# Tuning a minibinder against a Cytophagales nucleotidyltransferase family protein

The starting design is a 71-residue minibinder that lays its N-terminal loop and first helix across strands and loops of its target, a nucleotidyltransferase family protein from Cytophagales.

Target sequence: MDLENNEFLLFTACAEQLQLKYLIIGGFAMYLNGLNRATNDVDIWIKPTVENGEKLINVLICMGYSTEELDGLSMLDFRQPQIFGINDELDILTQVHYRFDFDECFLRARSCKNGQGQTLYFLHLNDLRDLKVIAQRPQDLRDVIMIDDFLKFQKINNEPTD

Starting design: GRPAWFYKPEHIERQVELLKAILADLVRRARESGGSEELIAAFIAHYRELEANPSLEIISRVRPFIGEVLQ

Computed backbone of the complex, before any changes:
């Protein structure tokens, strides 16, 4: 995934404009946290409320999708666990795991600016690690090893900075 | 004319795993709190249904049940 990808740039611009509450997770969140992790998709965790679901639909309209292309999407209950794709590049989730609360993770979340000046919000590396430990798929286990190596390297290079 | 949003096979798999994890947690919590055997049996039945048939049809039935229970 390239930060300059046109679809993702449009998402971040529209999400900022419409104040969508979201966190980038998955492999792209590893990349944003500084790890060398290639991925083809962007996994986006949105705050699971009716209000934020309405914002998501408006974000997609802002990105240029027609109401016909979004047909049926407004019928989903965004308070419930949902996972679906937008085009070939964006995966949307309302819930990542029953032990993970969106607002709590958002308080710990990190952010950065993209090349267009929009702020990106992504899951803290510790929370991302915990999710992958629970998931335990082969790629998740490899990702946990990468995260642990990265954290060990940072600890050696960033001896107590309090 | 076709929708820009959709379910991929991997979305179905991830959704099934999430719902199974929720049901397993509900069983554990109900056993610890002395919950209804009837309710526990329902959690287990839905878990096994998802296990046997990891499909969008089963997901659509189980999701509202979990929503009702967690209210």
């Amino acid at each position: 995934m390239d930060l300059e990808n046109n679809e993702f740039l449009l998402f971040t611009a529209c999400a900022e404009q419409l104040q969508l509450k979201y966190l980038i997770i998955g492999g792209f969140a590893m990349y944003l946290n500084g790890l060398n992790r290639a991925t083809n998709d962007v996994d986006i965790w949105i705050k699971p409320t009716v209000e934020n679901g309405e914002k998501l639909i408006n974000v997609l309209i802002c990105m240029g999708y027609s109401t016909e292309e979004l047909d049926g999407l407004s019928m989903l209950d965004f308070r419930q666990p949902q996972i679906f794709g937008i085009n070939d590049e964006l995966d949307i989730l309302t819930q990542v795991h029953y032990r993970f609360d969106f607002d709590e993770c958002f308080l710990r979340a990190r952010s950065c600016k993209n090349g267009q000046g929009q702020t990106l919000y992504f899951l803290h590396l510790n929370d991302l690690r915990d999710l992958k430990v629970i998931a335990q798929r082969p790629q998740d286990l490899r990702d946990v090893i990468m995260i642990d190596d990265f954290l060990k390297f940072q600890k050696i290079n960033n001896e107590p900075t309090d | 004319g076709r929708p820009a949003w959709f379910y991929k096979p991997e979305h179905i798999e991830r959704q099934v795993e999430l719902l199974k994890a929720i049901l397993a947690d509900l069983v554990r919590r109900a056993r610890e709190s002395g919950g209804s055997e009837e309710l526990i049996a329902a959690f287990i039945a839905h878990y096994r249904e998802l296990e046997a048939n990891p499909s969008l049809e089963i997901i659509s039935r189980v999701r509202p049940f979990i929503g009702e229970v967690l209210q």

In the binder's loop, W5 nestles among target L70, L73, L76 and F84, while A4 and F6 make backbone hydrogen bonds. Helix 1 reaches from target D91 and D43, past I83 and P81, to Y98, and helix 3 sets R63 against target Q80, P81 and Q82. All structures and binding effects here are inferred by computation, not observed in experiments.

## Y7F+R14Q

Q: What does Y7F+R14Q do to the starting design?

A: It is expected to hurt badly. F7 still rests on target I83 and F84, but Q14 gives up the salt bridge to target D43. That loss is a plausible cause, though the missing tyrosine hydroxyl may also matter.

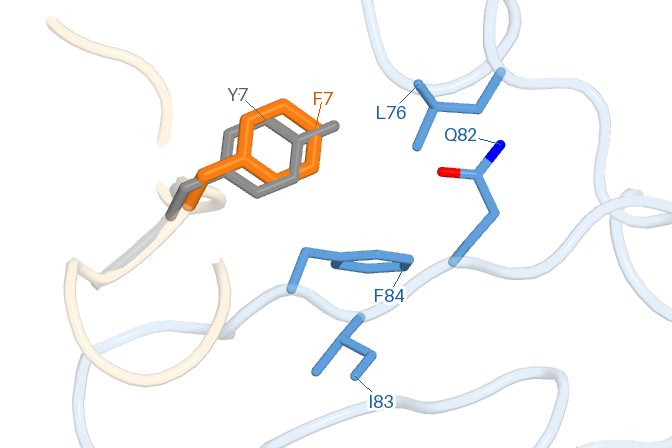
Y7F near target L76, I83 and F84, with the old side chain gray, the new one orange and target residues blue. In every panel, a dashed line is a polar contact in that particular model; the discussion ignores those that don't recur across predictions.

## A4L+K8I

Q: How does the start respond to A4L+K8I?

A: The predicted effect is strongly negative. Originally A4 fits against target Y65 and E69, and K8 grazes target D41, D88 and D91. The variant cannot be placed reliably, so crowding at position 4 and lost charge attraction at 8 are only conjectures.

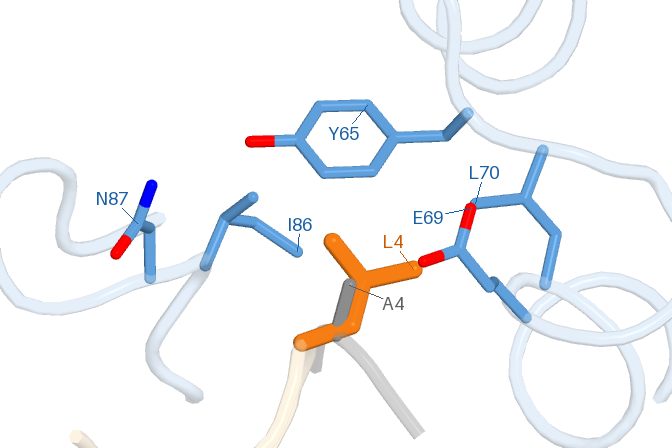
A4L beside target Y65, E69 and N87.

## G1R+L18I+I22L

Q: What comes of G1R+L18I+I22L?

A: This variant is superior by the score and becomes the current lead. I18 keeps target P81 and trades Q95 and H97 for V96, L22 eases off target Y98, and R1 finds no lasting partner. Binder R63 gains a hydrogen bond to target Q82, while binder E10 and R28 no longer sit close to the like charges of target D41 and R99. Reduced repulsion may contribute, but no single change can be credited.

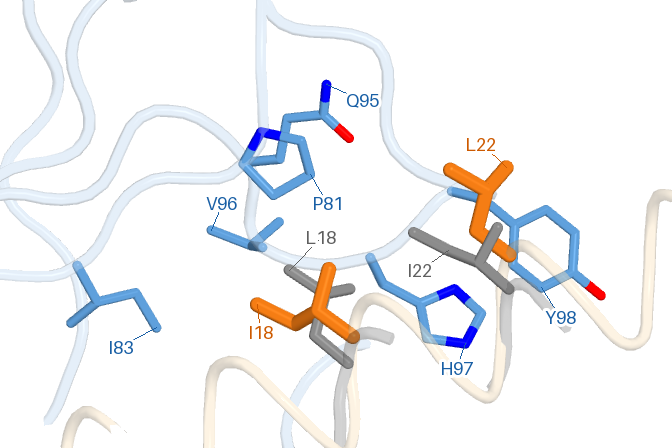
L18I and I22L with target P81, Q95, V96, H97 and Y98.

## D25Y+R63Q

Q: How does D25Y+R63Q compare with the current lead?

A: It is predicted to be beneficial, and both changes are carried forward. Y25 lies against target Y98 as D25 did, and a ring plausibly suits that aromatic neighbor better than a carboxylate. Q63 retains target Q80 and the hydrogen bond to the P81 backbone, but lets go of Q82. The gain comes despite binder K8 losing a salt bridge to target D91.

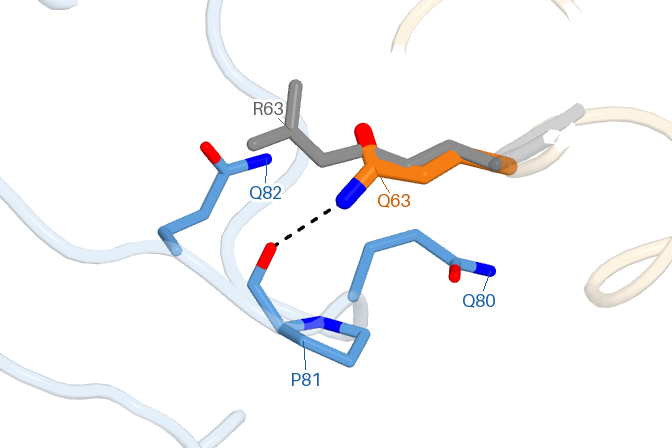
R63Q next to target Q80, P81 and Q82.

## P3R+H11N+A21I

Q: What is the effect of P3R+H11N+A21I?

A: The trio is computed to be unfavorable. N11 keeps the hydrogen bond to target D91 and adds one to the G85 backbone, I21 reaches target H97 as well as Y98, and R3 stays peripheral. Binder Q15 stops packing against target P81, and binder F6 against target G85 and D88, so lost packing may outweigh the new bonds.

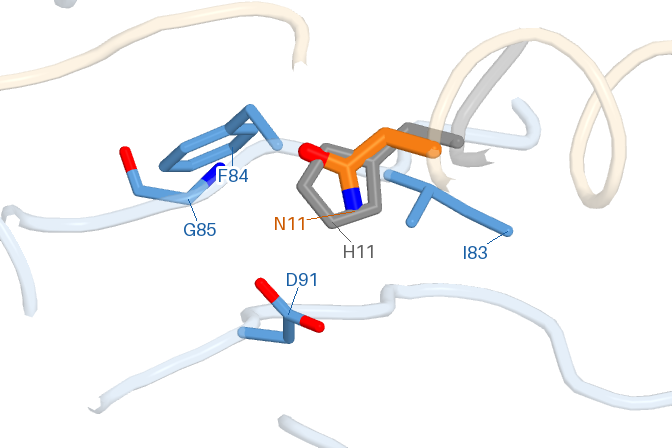
H11N among target I83, F84, G85 and D91.

## P3A+Y7F+L22F

Q: Where does P3A+Y7F+L22F stand?

A: It is far inferior by the score. F7 adds target L76 to I83 and F84, while positions 3 and 22 still only skim the surface, so the contacts offer little explanation. Y7F has now appeared in two large setbacks, casting suspicion on it without isolating it.

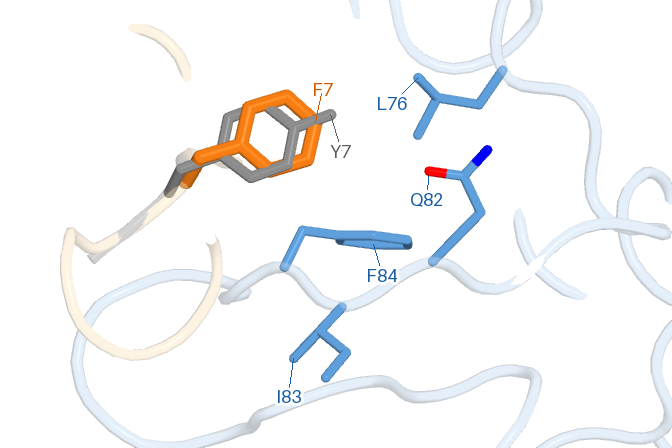
Y7F with target L76, Q82, I83 and F84.

## I18W+L19H

Q: What happens when I18W+L19H puts rings into helix 1?

A: A strongly deleterious effect is predicted. W18 exchanges target V96 for H97 and Y98, and H19 stays on target P81. Binder Q15 loses its hydrogen bond to the target P81 backbone, and binder H11 its packing on target D91, suggesting that the bulk disturbs how the helix sits.

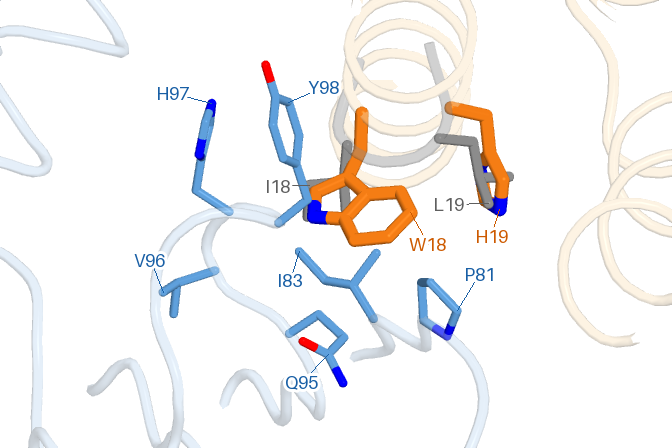
I18W and L19H facing target P81, Q95, H97 and Y98.

## E13K+I18V

Q: And E13K+I18V?

A: It is predicted to be neutral, and the current lead stays. Position 13 has no stable target contact with either charge. The smaller V18 releases target Q95 and V96 but holds P81, which may be the contact that matters most there.

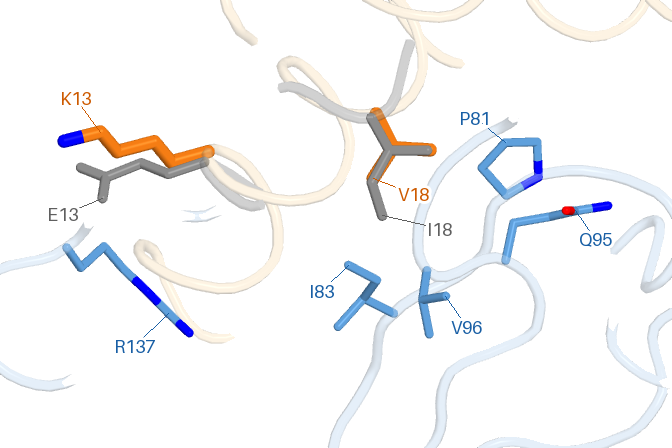
I18V and E13K with target P81, Q95, V96 and R137.

## K8I+Q63R

Q: How does K8I+Q63R fare?

A: It is expected to hurt greatly. The current lead has Q63 on target Q80 and P81, and K8 near several target aspartates, but the variant has no dependable modelled placement. Earlier designs accommodate R63, whereas both K8I variants lack a clear placement, making K8I the likelier cause.

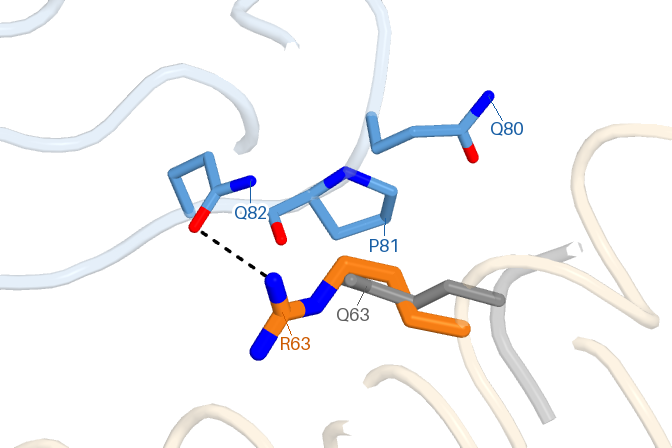
Q63R beside target Q80, P81 and Q82.

## W5Y+L19K

Q: What follows from W5Y+L19K?

A: The pair is computed to be highly unfavorable. W5 had filled a hydrophobic patch and hydrogen-bonded to the target D71 backbone, with L19 on target P81. How the variant docks is uncertain, but a smaller ring and a charge beside proline could each spoil nonpolar packing.

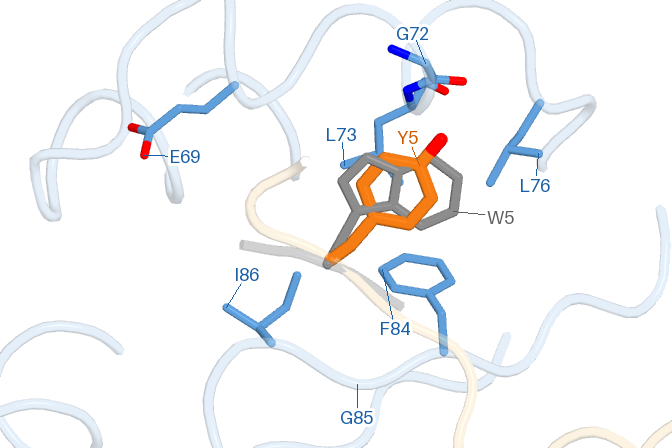
W5Y near target G72, L73, L76 and F84.

## F6H+I66H

Q: What do the two histidines of F6H+I66H bring?

A: Their predicted effect is negative. H6 preserves the contacts of F6 and adds a hydrogen bond to target D88, while position 66 still only brushes target Q80. Binder Q15 slips off target P81, but the contacts give no clear cause.

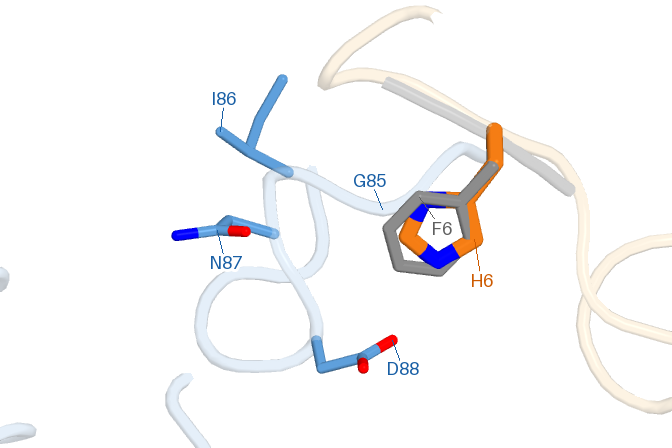
F6H alongside target G85, N87 and D88.

## A4Y+A21F

Q: How do aromatics compare with alanines in A4Y+A21F?

A: By the score, they are greatly inferior. F21 adds target H97 to Y98. Y4 still meets target Y65 and E69 but loses the backbone hydrogen bond to E69, hinting that a small residue lets the loop lie closer.

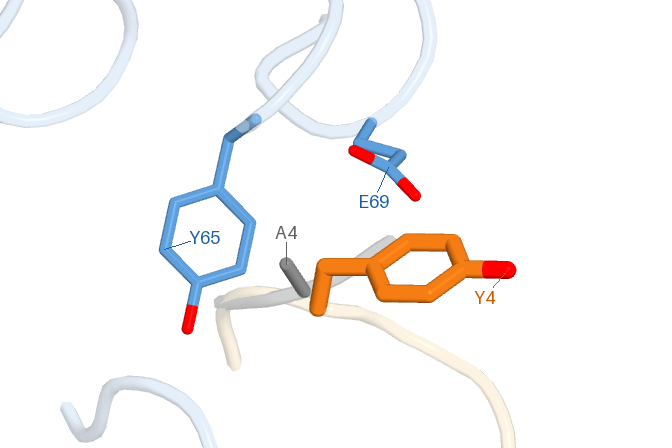
A4Y against target Y65 and E69.

## F6T+Q15L

Q: What is the result of F6T+Q15L?

A: It is expected to help, and this variant becomes the current lead. T6 sheds the ring's packing on target G85, N87 and D88 but keeps the backbone hydrogen bond to G85. L15 gives up a hydrogen bond to target P81 and packs across P81, Q82 and I83. Leucine probably suits this largely nonpolar spot, although neither change is tested alone.

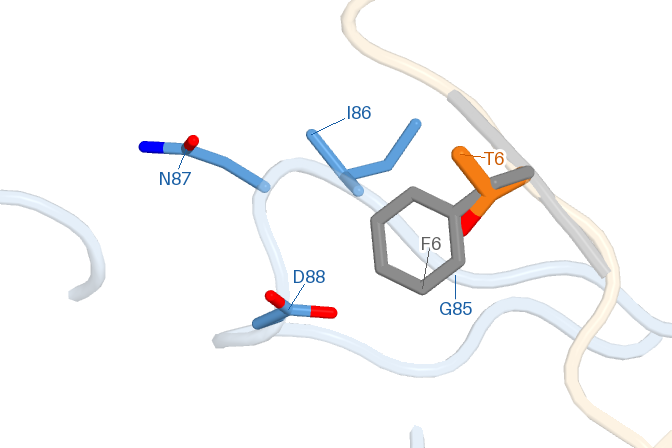
F6T by target G85, N87 and D88.

## E32R+G67A

Q: Does E32R+G67A alter the picture?

A: The computed effect is negligible, and neither change is kept. Position 32 remains off the interface, and A67, like the glycine, hardly reaches target Q80. Binder L15 and Q63 lose packing on target Q82 and Q80, respectively, at no evident cost.

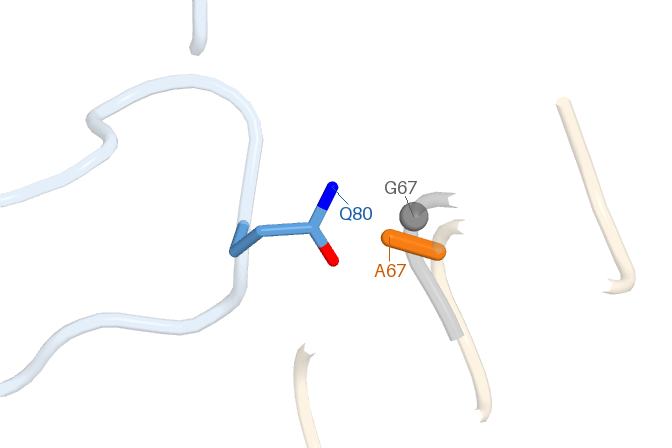
G67A near target Q80.

## L15Y+Y25R

Q: How does L15Y+Y25R turn out?

A: It is predicted to be severely deleterious. Y15 keeps leucine's partners and adds hydrogen bonds to target P81 and Q82, and R25 remains on target Y98. These contacts do not account for the drop, and extra hydrogen bonds evidently guarantee nothing.

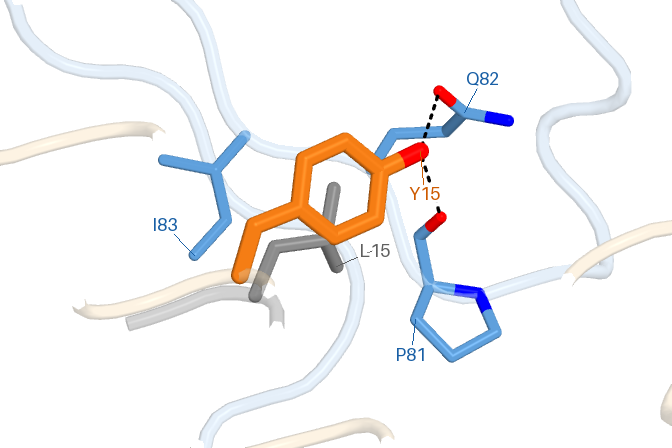
L15Y over target P81, Q82 and I83.

## R1F+R14I

Q: What if R1F+R14I replaces two arginines?

A: The exchange is computed to be unfavorable. Position 1 stays free of the target, while I14 swaps the salt bridge with target D43 for packing on I83. Nonpolar contact seems a poor substitute, even though it removes a like charge near target R137.

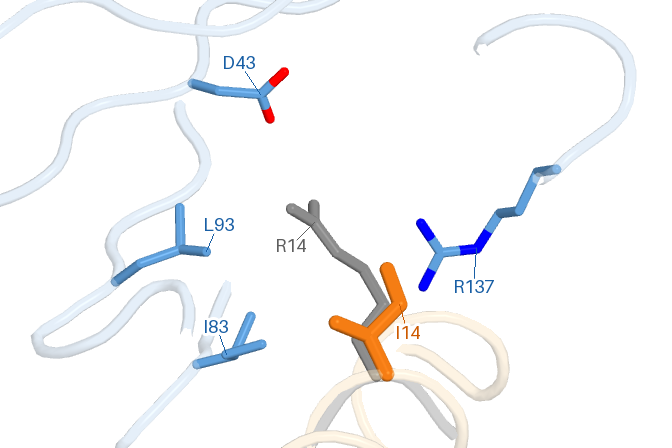
R14I amid target D43, I83 and R137.

## W5R+L22F

Q: What does W5R+L22F yield?

A: The predicted effect is large and negative. F22 now leans on target Y98. R5 retains target L73, L76 and F84 but loses L70, G72 and the hydrogen bond to D71, so arginine probably cannot fill the patch as the broad indole does.

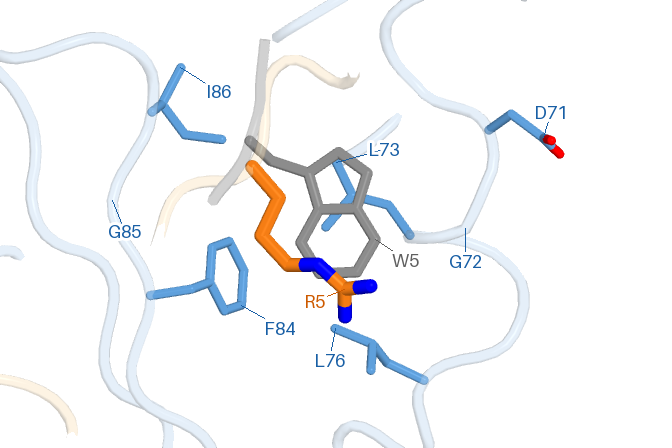
W5R with target D71, G72, L73, L76 and F84.

## R14D+L15G

Q: How does the current lead take R14D+L15G?

A: This pair is expected to hurt considerably. D14 forms a salt bridge with target R137 in place of the one to D43, and G15 abandons nearly all contact with target P81, Q82 and I83. The new ion pair apparently cannot compensate, and glycine may also weaken the helix.

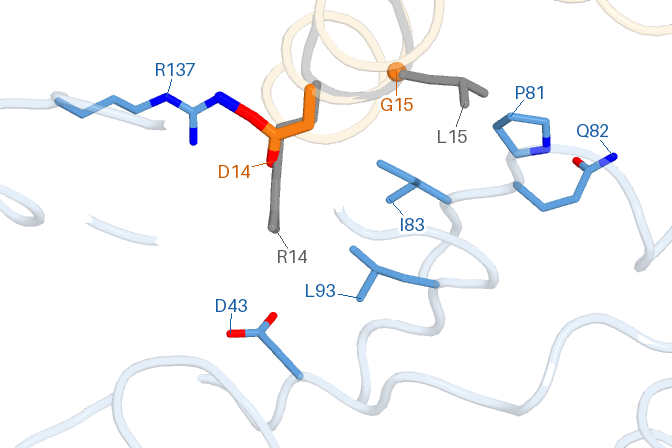
R14D and L15G with target D43, P81, I83 and R137.

## R2K+T6R

Q: What about R2K+T6R?

A: It is about level by the score and is not adopted. K2 loses a faint contact with target E69. R6 adds a salt bridge to target D88 and keeps the backbone hydrogen bond to G85, suggesting that the added charge pair is worth little here.

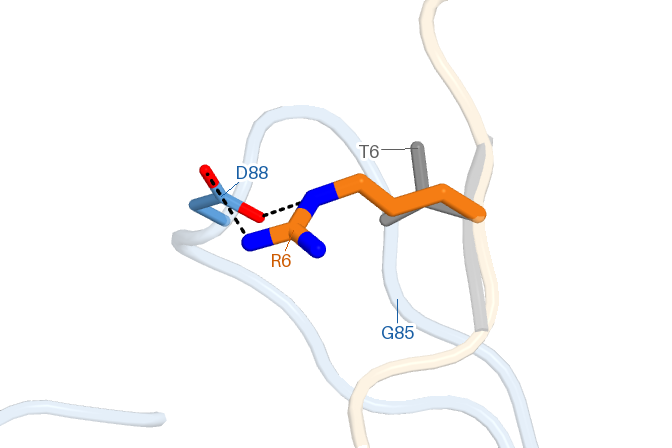
T6R beside target G85 and D88.

## The resulting design

The best design carries G1R+F6T+Q15L+L18I+I22L+D25Y+R63Q. It is far superior to the start by the score, and its interface is predicted with confidence.

Final sequence: RRPAWTYKPEHIERLVEILKALLAYLVRRARESGGSEELIAAFIAHYRELEANPSLEIISRVQPFIGEVLQ

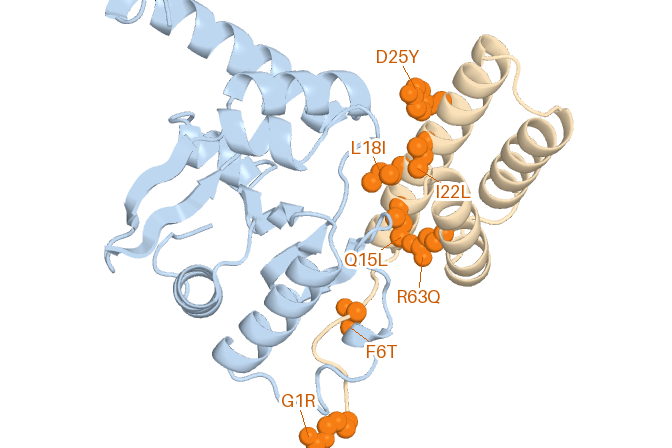
The final complex, with the target pale blue, the binder pale orange and side chains that differ from the start as orange spheres.

Because changes come in groups, the preferences of single positions are inferences. In the binder's loop, the predictions favor a small A4 for close backbone pairing, W5 in the target's leucine-rich patch, Y7 on target I83 and F84, and K8, which ends up salt-bridged to target D88. Position 6 bonds to target G85 through its backbone and accepts threonine or arginine.

Along the binder's helices, they favor H11 bonded to target D91, a positive R14 opposite target D43, and medium aliphatic side chains at 15, 18 and 19 around target P81 and I83. A21 and an aromatic Y25 meet target Y98, and Q63 hydrogen-bonds to the target P81 backbone.

The predictions argue against replacing binder W5 or R14, against Y7F and K8I, against large rings at 4, 15, 18 or 21, and against glycine at 15 or polar residues at 19.